A glutamate on one helix of the target, an HTH cro/C1-type domain-containing protein, is ringed by side chains from the first helix of a 93-residue minibinder. Several target arginines lie nearby. All structures and binding outcomes described here are computed, not measured.

Target sequence: MGRMVRTPLTPEERERGERLGLLLREARGGRSMAEVAAAAGVSAETLRKIETGRAPTPAFFTVAALAGALGLSMDDLVARCALVPV

Starting binder, the first running best: SEAMIIQRARSIAFAVVDRLEEEGRKDLAEELEELLEKAKFFPTKSGRLKVELRRGRETVTLDLNLTVEDLKEKSYDEQVDIVYAVVERFLAQ

Predicted structure:
């Protein structure tokens, strides 16, 4: 339970996670969350939380699996999420 | 950007689903989650945040009682509290 005491997310960190979620949702398009989640080896609940910004700091390998299932480059994702308005 | 404003509104609404689940209100959380999956969030010209929900054959537009300015000036937790109250009242109907 040590993570329950961690420092709250900054606005920038939250926005970055929300941007990641938006990019993944757009890439998923008309495919169901269940189909993409299964292809990535994650639960549909996990994918939903990431796409909606509820889980704005997903684990690296979770993002990698989702990118693979969606046909996205990790380099492209990083570059597009790094565009943070200040 | 309008896309990021919409994404923030969506994030807040799904955070309400999480809160309902945490409170043990699983039937309400499931109902809201299903509504939100088909929902369209949008800001109005005056800057109010609204959501268009599809409930069966009907479309209902709900005012989230938040503005674009609130997204900048209120904490995330305050934004969730505001939307929770609106959504809870809506689901009780």
């Amino acid at each position: 339970m040590g993570r329950m005491v961690r420092t709250p997310l900054t606005p920038e960190e939250r926005e970055r996670g929300e941007r990641l979620g938006l990019l993944l949702r757009e890439a998923r398009g008309g495919r169901s969350m269940a189909e993409v989640a299964a292809a990535a080896g994650v639960s549909a609940e996990t994918l939903r939380k990431i796409e909606t910004g509820r889980a704005p700091t997903p684990a690296f390998f979770t993002v990698a699996a989702l990118a693979g299932a969606l046909g996205l480059s990790m380099d492209d994702l990083v570059a597009r999420c790094a565009l943070v308005p200040v | 950007s309008e896309a990021m404003i919409i994404q923030r509104a969506r994030s807040i609404a799904f955070a309400v689903v999480d809160r309902l689940e945490e409170e043990g209100r699983k039937d309400l959380a499931e109902e809201l989650e299903e509504l939100l999956e088909k929902a369209k969030f949008f800001p109005t010209k005056s800057g109010r945040l609204k959501v268009e929900l599809r409930r069966g054959r009907e479309t209902v537009t709900l005012d989230l009682n938040l503005t674009v300015e609130d997204l900048k000036e209120k904490s995330y937790d305050e934004q969730v509290d505001i939307v929770y109250a609106v959504v809870e009242r809506f689901l009780a109907q």

## Trial 1: F14L

Binder Phe14, in helix 1, rests against target Thr52 and Arg54. What does F14L do to predicted affinity?

Prediction: Lowers it, so Phe14 stays. No reliable bound arrangement emerges. Leucine may lack the broad, flat face that suits this surface.

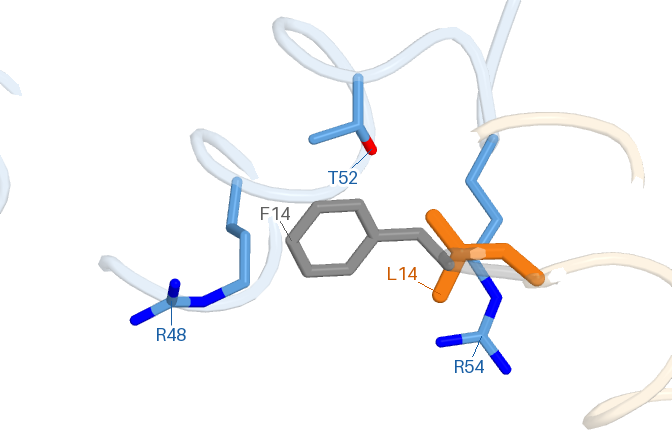
F14L, with the old side chain gray, the new one orange, and target Arg48, Thr52 and Arg54 blue. Throughout, dashed lines are the polar contacts of just the one model drawn; the text goes by what most predictions agree on, which may be fewer bonds.

## Trial 2: R8E

Binder Arg8, in helix 1, lies against target Glu18 and forms a salt bridge with it. Does R8E favor modelled binding or disfavor it?

Prediction: Disfavors it, and Arg8 remains. The binder cannot be placed with confidence, plausibly because reversing the charge turns attraction into repulsion.

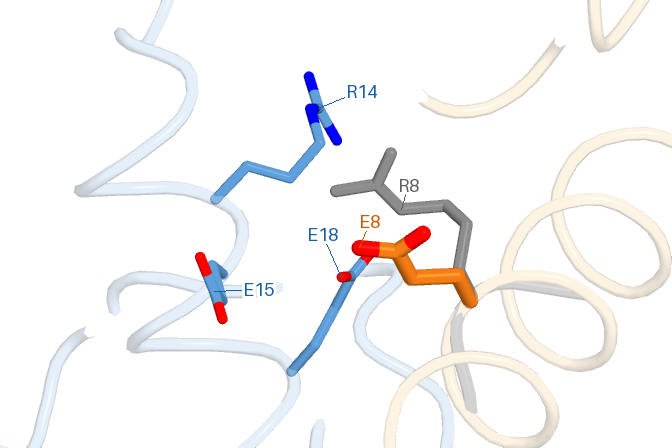
R8E laid onto the earlier pose, with target Arg14, Glu15 and Glu18.

## Trial 3: A3F

Binder Ala3, early in helix 1, only grazes target Leu22. True or false: A3F would boost predicted affinity?

Prediction: False; affinity goes down, and Ala3 stays. The variant's placement is uncertain. A ring could in principle suit leucine, but there may be too little room here.

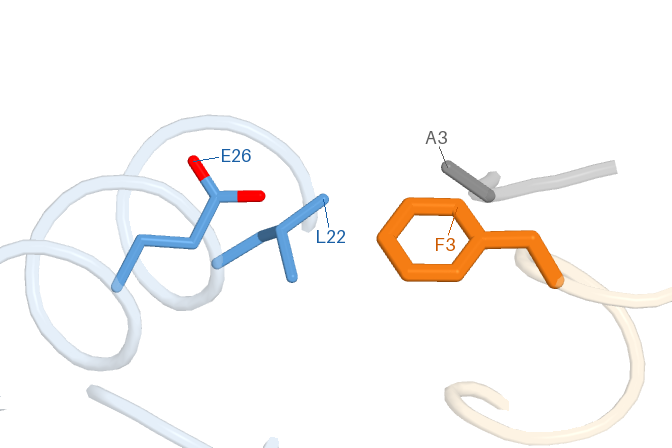
A3F beside target Leu22 and Glu26.

## Trial 4: A15K

Binder Ala15, in helix 1, brushes target Arg54. What does A15K do to computed affinity?

Prediction: Leaves it about level, and the substitution is not kept. The lysine makes no lasting target contact, perhaps turning toward solvent. Binder Gln7 loses its contact with target Leu22, and binder Glu33 its salt bridge to target Arg48, at no evident cost.

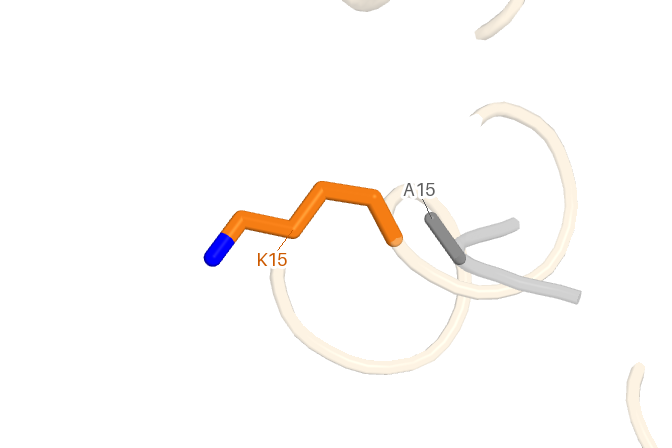
A15K, with no target residue close enough to draw.

## Trial 5: M4F/E21D

In helix 1, binder Met4 lies across target Glu18 and Arg19, while binder Glu21 just reaches target Arg54. Does M4F/E21D favor or disfavor predicted binding?

Prediction: Disfavors it, and neither substitution is kept. No convincing complex forms. A rigid ring may fit less well than flexible methionine, or aspartate may be too short, but the effects cannot be separated.

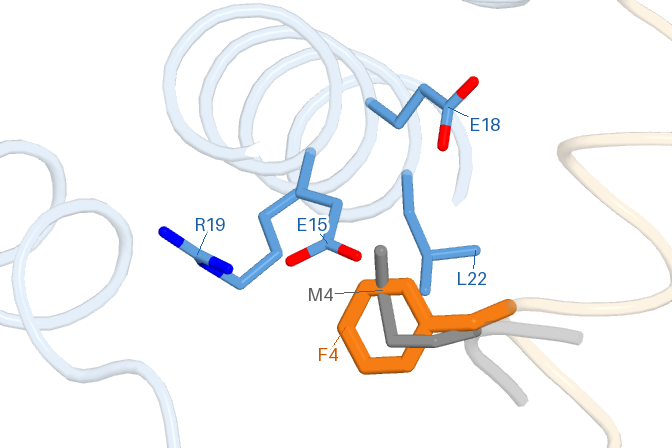
M4F among target Glu15, Glu18, Arg19 and Leu22.

## Trial 6: A92G

Binder Ala92, late in helix 4, has no persistent contact with the target. True or false: A92G would raise modelled affinity?

Prediction: False; affinity stays roughly level, and the starting design remains the running best. Glycine is likewise out of contact. Binder Ser11 loses its hydrogen bond and packing with target Glu18, which suggests those contacts are dispensable here.

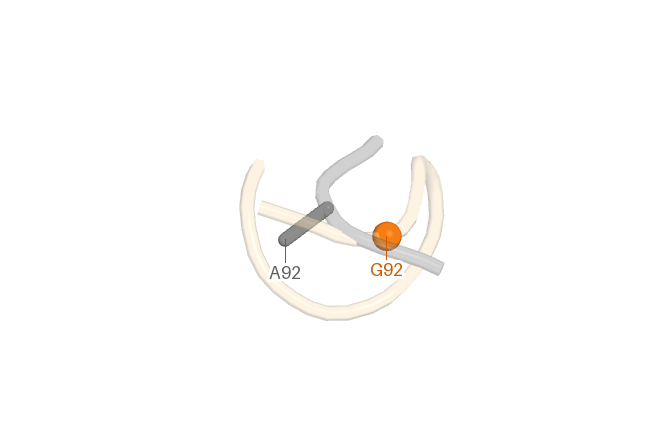
A92G, with no target residue near enough to show.

## Trial 7: F14Y

The ring of binder Phe14 covers target Thr52 and Arg54. What does F14Y do to expected affinity?

Prediction: Raises it, and F14Y joins the running best. Tyrosine touches the same residues, so the contacts do not explain the gain. Its hydroxyl may suit the polar surroundings while the ring preserves the fit.

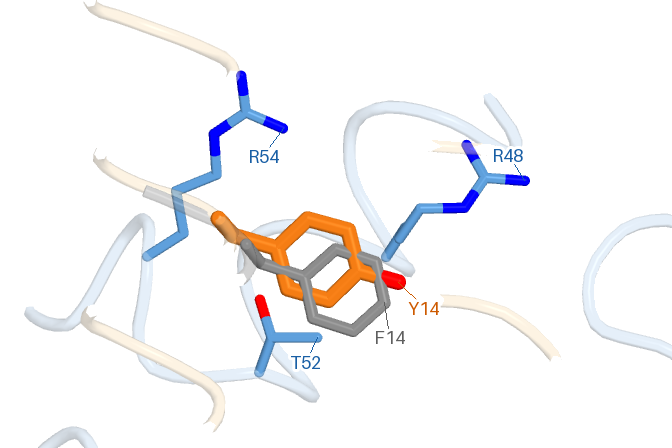
F14Y beside target Arg48, Thr52 and Arg54.

## Trial 8: Q7D

Binder Gln7, in helix 1, hydrogen-bonds to the backbone of target Glu18 and Glu51 and nestles against target Glu18 and Leu22. Does Q7D help or hinder modelled binding?

Prediction: Hinders it greatly, so Gln7 stays. The binder finds no dependable position. Aspartate is shorter, cannot donate hydrogen bonds as an amide does, and is probably repelled by the nearby glutamates.

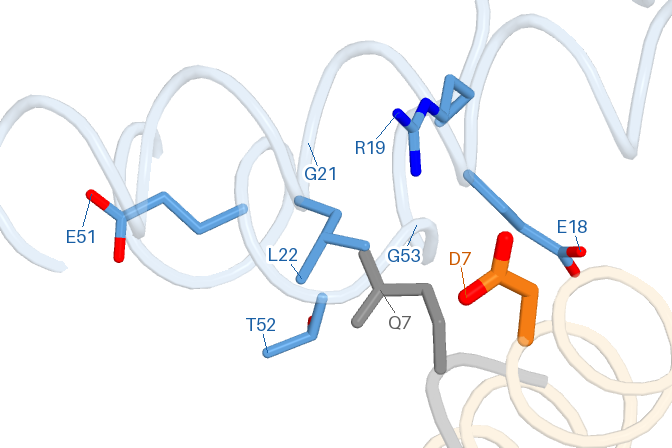
Q7D among target Glu18, Leu22, Glu51 and their neighbors.

## Trial 9: D18E/E33Q

Binder Asp18, in helix 1, touches target Arg54 and forms a salt bridge with it. Binder Glu33, in helix 2, leans on target Arg48 and pairs with the charges of both arginines. True or false: D18E/E33Q would boost computed affinity?

Prediction: True, affinity rises sharply, and both substitutions enter the running best. Binder Glu18 keeps the aspartate's contacts, while binder Gln33 touches target Arg48 without a salt bridge. Target Arg54 gains packing from binder Ala15 and a hydrogen bond from binder Tyr76, although binder Glu21 and Glu37 lose their bridges to target Arg54 and Arg48, respectively. The longer acid may position Arg54 better, but this trial alone cannot divide the credit.

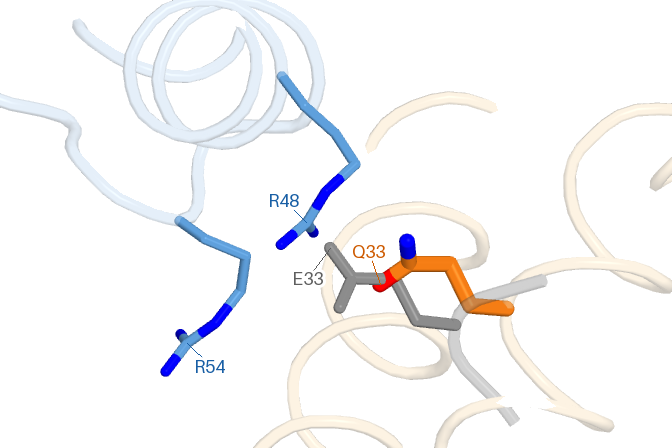
E33Q beside target Arg48 and Arg54.

## Trial 10: Q33W/Y76Q

Binder Gln33 touches target Arg48. Binder Tyr76, in helix 4, rests on target Arg14 and hydrogen-bonds to target Arg54. What does Q33W/Y76Q do to predicted affinity?

Prediction: Lowers it steeply, and both are discarded. Tryptophan still meets target Arg48, but the new glutamine offers only a hydrogen bond to target Arg14. Binder Ser11 also loses its bond to target Glu18. Removing the tyrosine is a plausible cause, though tryptophan's bulk could contribute.

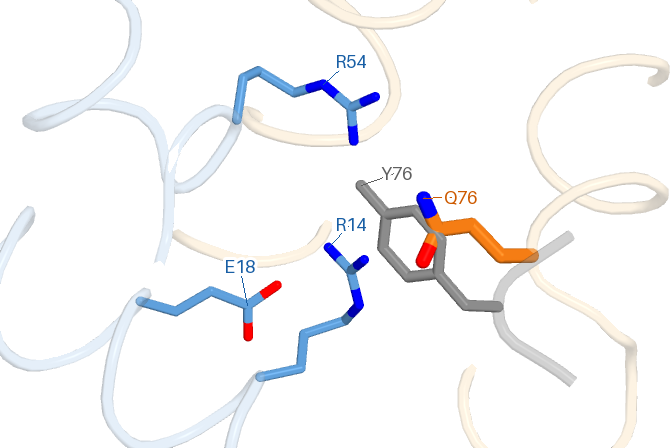
Y76Q with target Arg14, Glu18 and Arg54.

## Trial 11: Y76F

Binder Tyr76 spans target Arg14 and Arg54, and Y76F removes just its hydroxyl. Does this favor or disfavor modelled binding?

Prediction: Strongly disfavors it, so Tyr76 stays. The ring remains on target Arg14, but the hydrogen bond to target Arg54 disappears. Binder Arg8 comes close to the like charge of target Arg14, and binder Ser11 loses its hydrogen bond. The hydroxyl probably helps organize this charged patch.

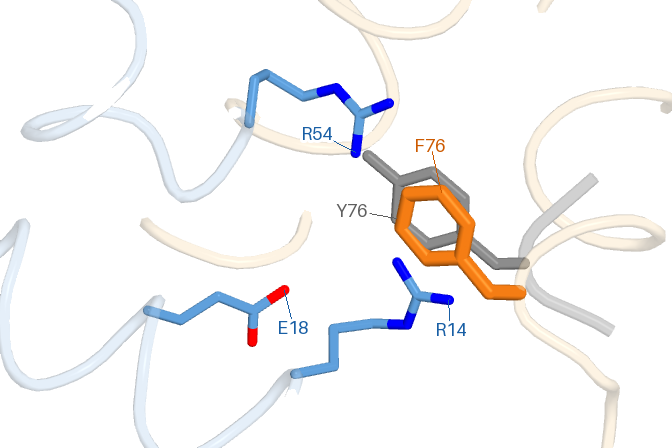
Y76F with target Arg14, Glu18 and Arg54.

## Trial 12: Q7F

Binder Gln7 bonds to the target backbone at Glu18 and Glu51, beside target Leu22. True or false: Q7F would improve expected affinity?

Prediction: False; affinity falls, and Gln7 is retained. The ring settles against target Arg19 and Leu22 as the binder shifts. Binder Met4 trades target Arg19 for Glu15, and binder Arg10 leaves target Thr52 for Leu22 and a salt bridge with Glu26. These contacts apparently cannot replace the backbone hydrogen bonds.

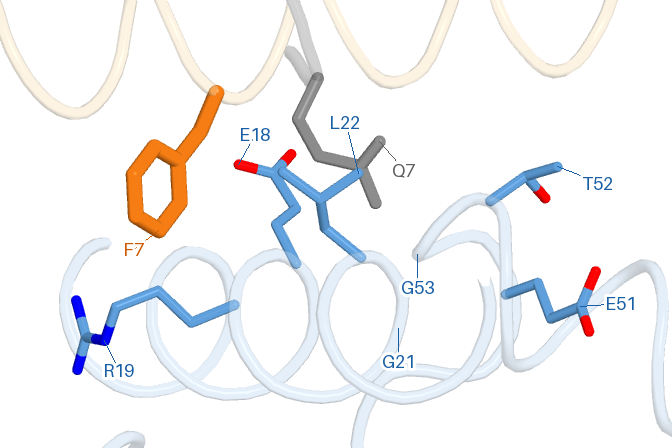
Q7F among target Glu18, Arg19, Leu22 and Glu51.

## Trial 13: Q7K/R8K

Binder Gln7 holds the target backbone, and binder Arg8 pairs with target Glu18. What does Q7K/R8K do to computed affinity?

Prediction: Lowers it greatly, and neither is kept. No trustworthy pose results. Positive charge alone seems insufficient, perhaps because lysine copies the hydrogen-bonding geometry of neither residue. Either substitution could be responsible.

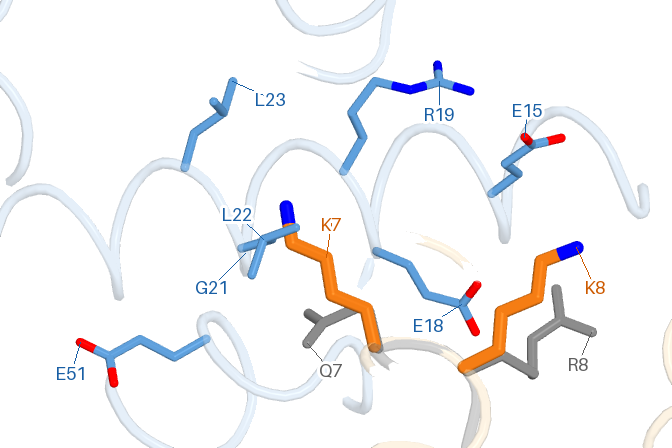
Q7K/R8K laid onto the earlier pose, near target Glu15, Glu18, Leu22 and Glu51.

## Trial 14: R10I

Binder Arg10, in helix 1, lies against target Thr52. Does R10I favor or disfavor predicted binding?

Prediction: Favors it, and R10I joins the running best. Isoleucine keeps the same partner, so no new contact explains the gain. It may suit threonine's methyl group while removing positive charge near an arginine-rich surface.

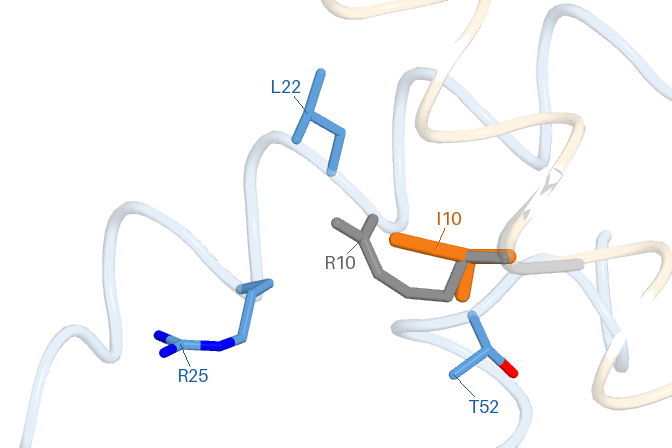
R10I beside target Leu22, Arg25 and Thr52.

## Trial 15: E37D

Binder Glu37, in helix 2, has no stable target contact in the running best. True or false: E37D would raise modelled affinity?

Prediction: False; affinity drops sharply, and Glu37 stays. The binder moves, with the aspartate forming a salt bridge to target Arg28, touching target Ser32, and making backbone-mediated hydrogen bonds with target Arg28 and Met33. Binder Met4 loses target Arg19, while binder Gln7 loses target Leu22 and its bond to target Glu18. Those losses probably outweigh the gains, though why so small a change moves the binder is unclear.

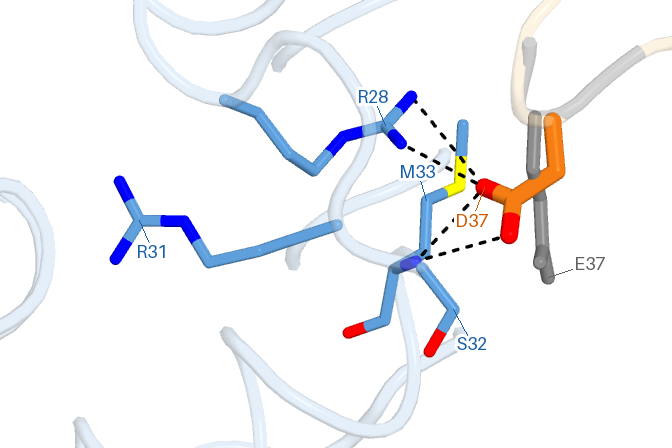
E37D, with the old binder laid onto the new pose, near target Arg28, Arg31, Ser32 and Met33.

## Trial 16: Y14L

Binder Tyr14 now contacts target Arg48, Thr52 and Arg54. What does Y14L do to expected affinity?

Prediction: Lowers it steeply, so Tyr14 remains. As with F14L, the complex is poorly defined, strengthening the inference that this position needs an aromatic ring.

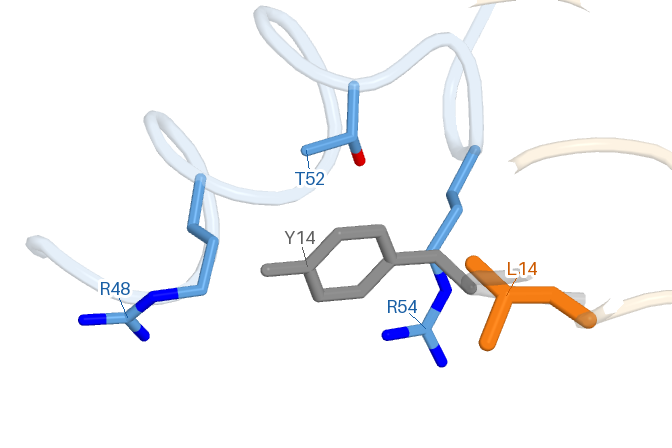
Y14L beside target Arg48, Thr52 and Arg54.

## Trial 17: M4Q

Binder Met4 stretches over target Glu18 and Arg19. Does M4Q help or hinder computed binding?

Prediction: Hinders it severely, and Met4 stays. Glutamine only skims target Arg19, and binder Ser11 loses its packing against target Glu18. Nonpolar methionine probably covers the carbon stems of these charged residues better than an amide can.

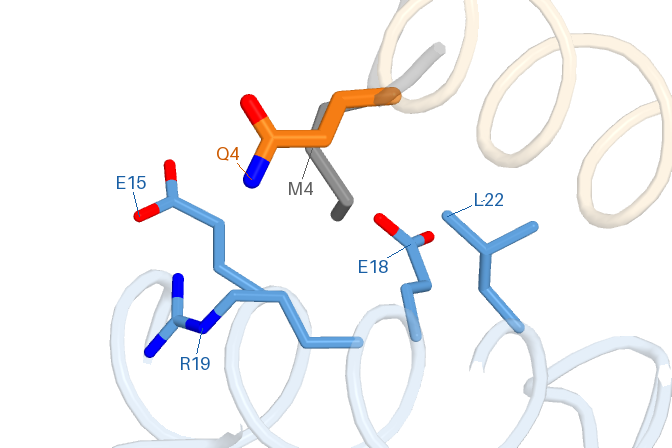
M4Q among target Glu15, Glu18, Arg19 and Leu22.

## Trial 18: E18D

Binder Glu18 forms a salt bridge with target Arg54. True or false: E18D would boost predicted affinity?

Prediction: False; affinity falls a long way, and the glutamate is kept. Aspartate still makes the bridge, so the difference may lie in reach or geometry. This reversal suggests that D18E contributed in trial 9, while leaving the role of E33Q open.

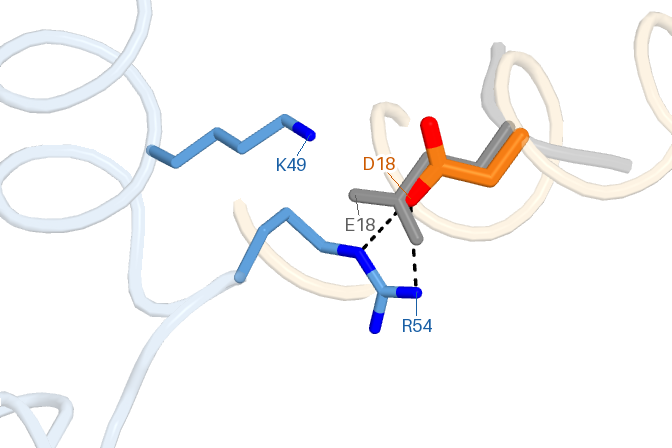
E18D beside target Lys49 and Arg54.

## What the target wants

The overall best carries R10I/F14Y/D18E/E33Q. Its interface is confidently modelled, and it is predicted to bind far better than the starting design.

Final binder: SEAMIIQRAISIAYAVVERLEEEGRKDLAEELQELLEKAKFFPTKSGRLKVELRRGRETVTLDLNLTVEDLKEKSYDEQVDIVYAVVERFLAQ

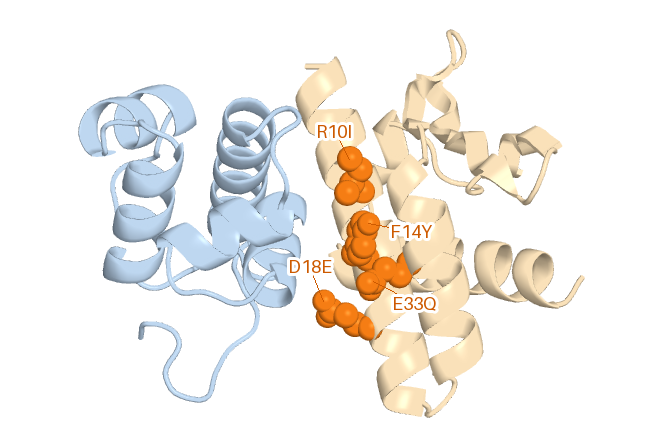
The final complex, with the target pale blue, the binder pale orange, and side chains changed from the start as orange spheres.

The predictions favor an interface carried by binder helix 1. Around target Glu18, they favor flexible, nonpolar methionine at binder position 4, glutamine at 7 to hydrogen-bond to the backbone, and arginine at 8 for a salt bridge. Around target Thr52 and Arg54, they favor isoleucine at binder position 10, an aromatic ring at 14, preferably tyrosine, and the reach of glutamate at 18. From helix 4, binder Tyr76 supplies a ring for target Arg14 and a hydroxyl for target Arg54.

In the binder, the predictions argue against a bulky ring at 3, a polar amide at 4, replacing Gln7, reversing the charge at 8, leucine at 14, shortening the acids at 18 or 37, and removing the hydroxyl at 76.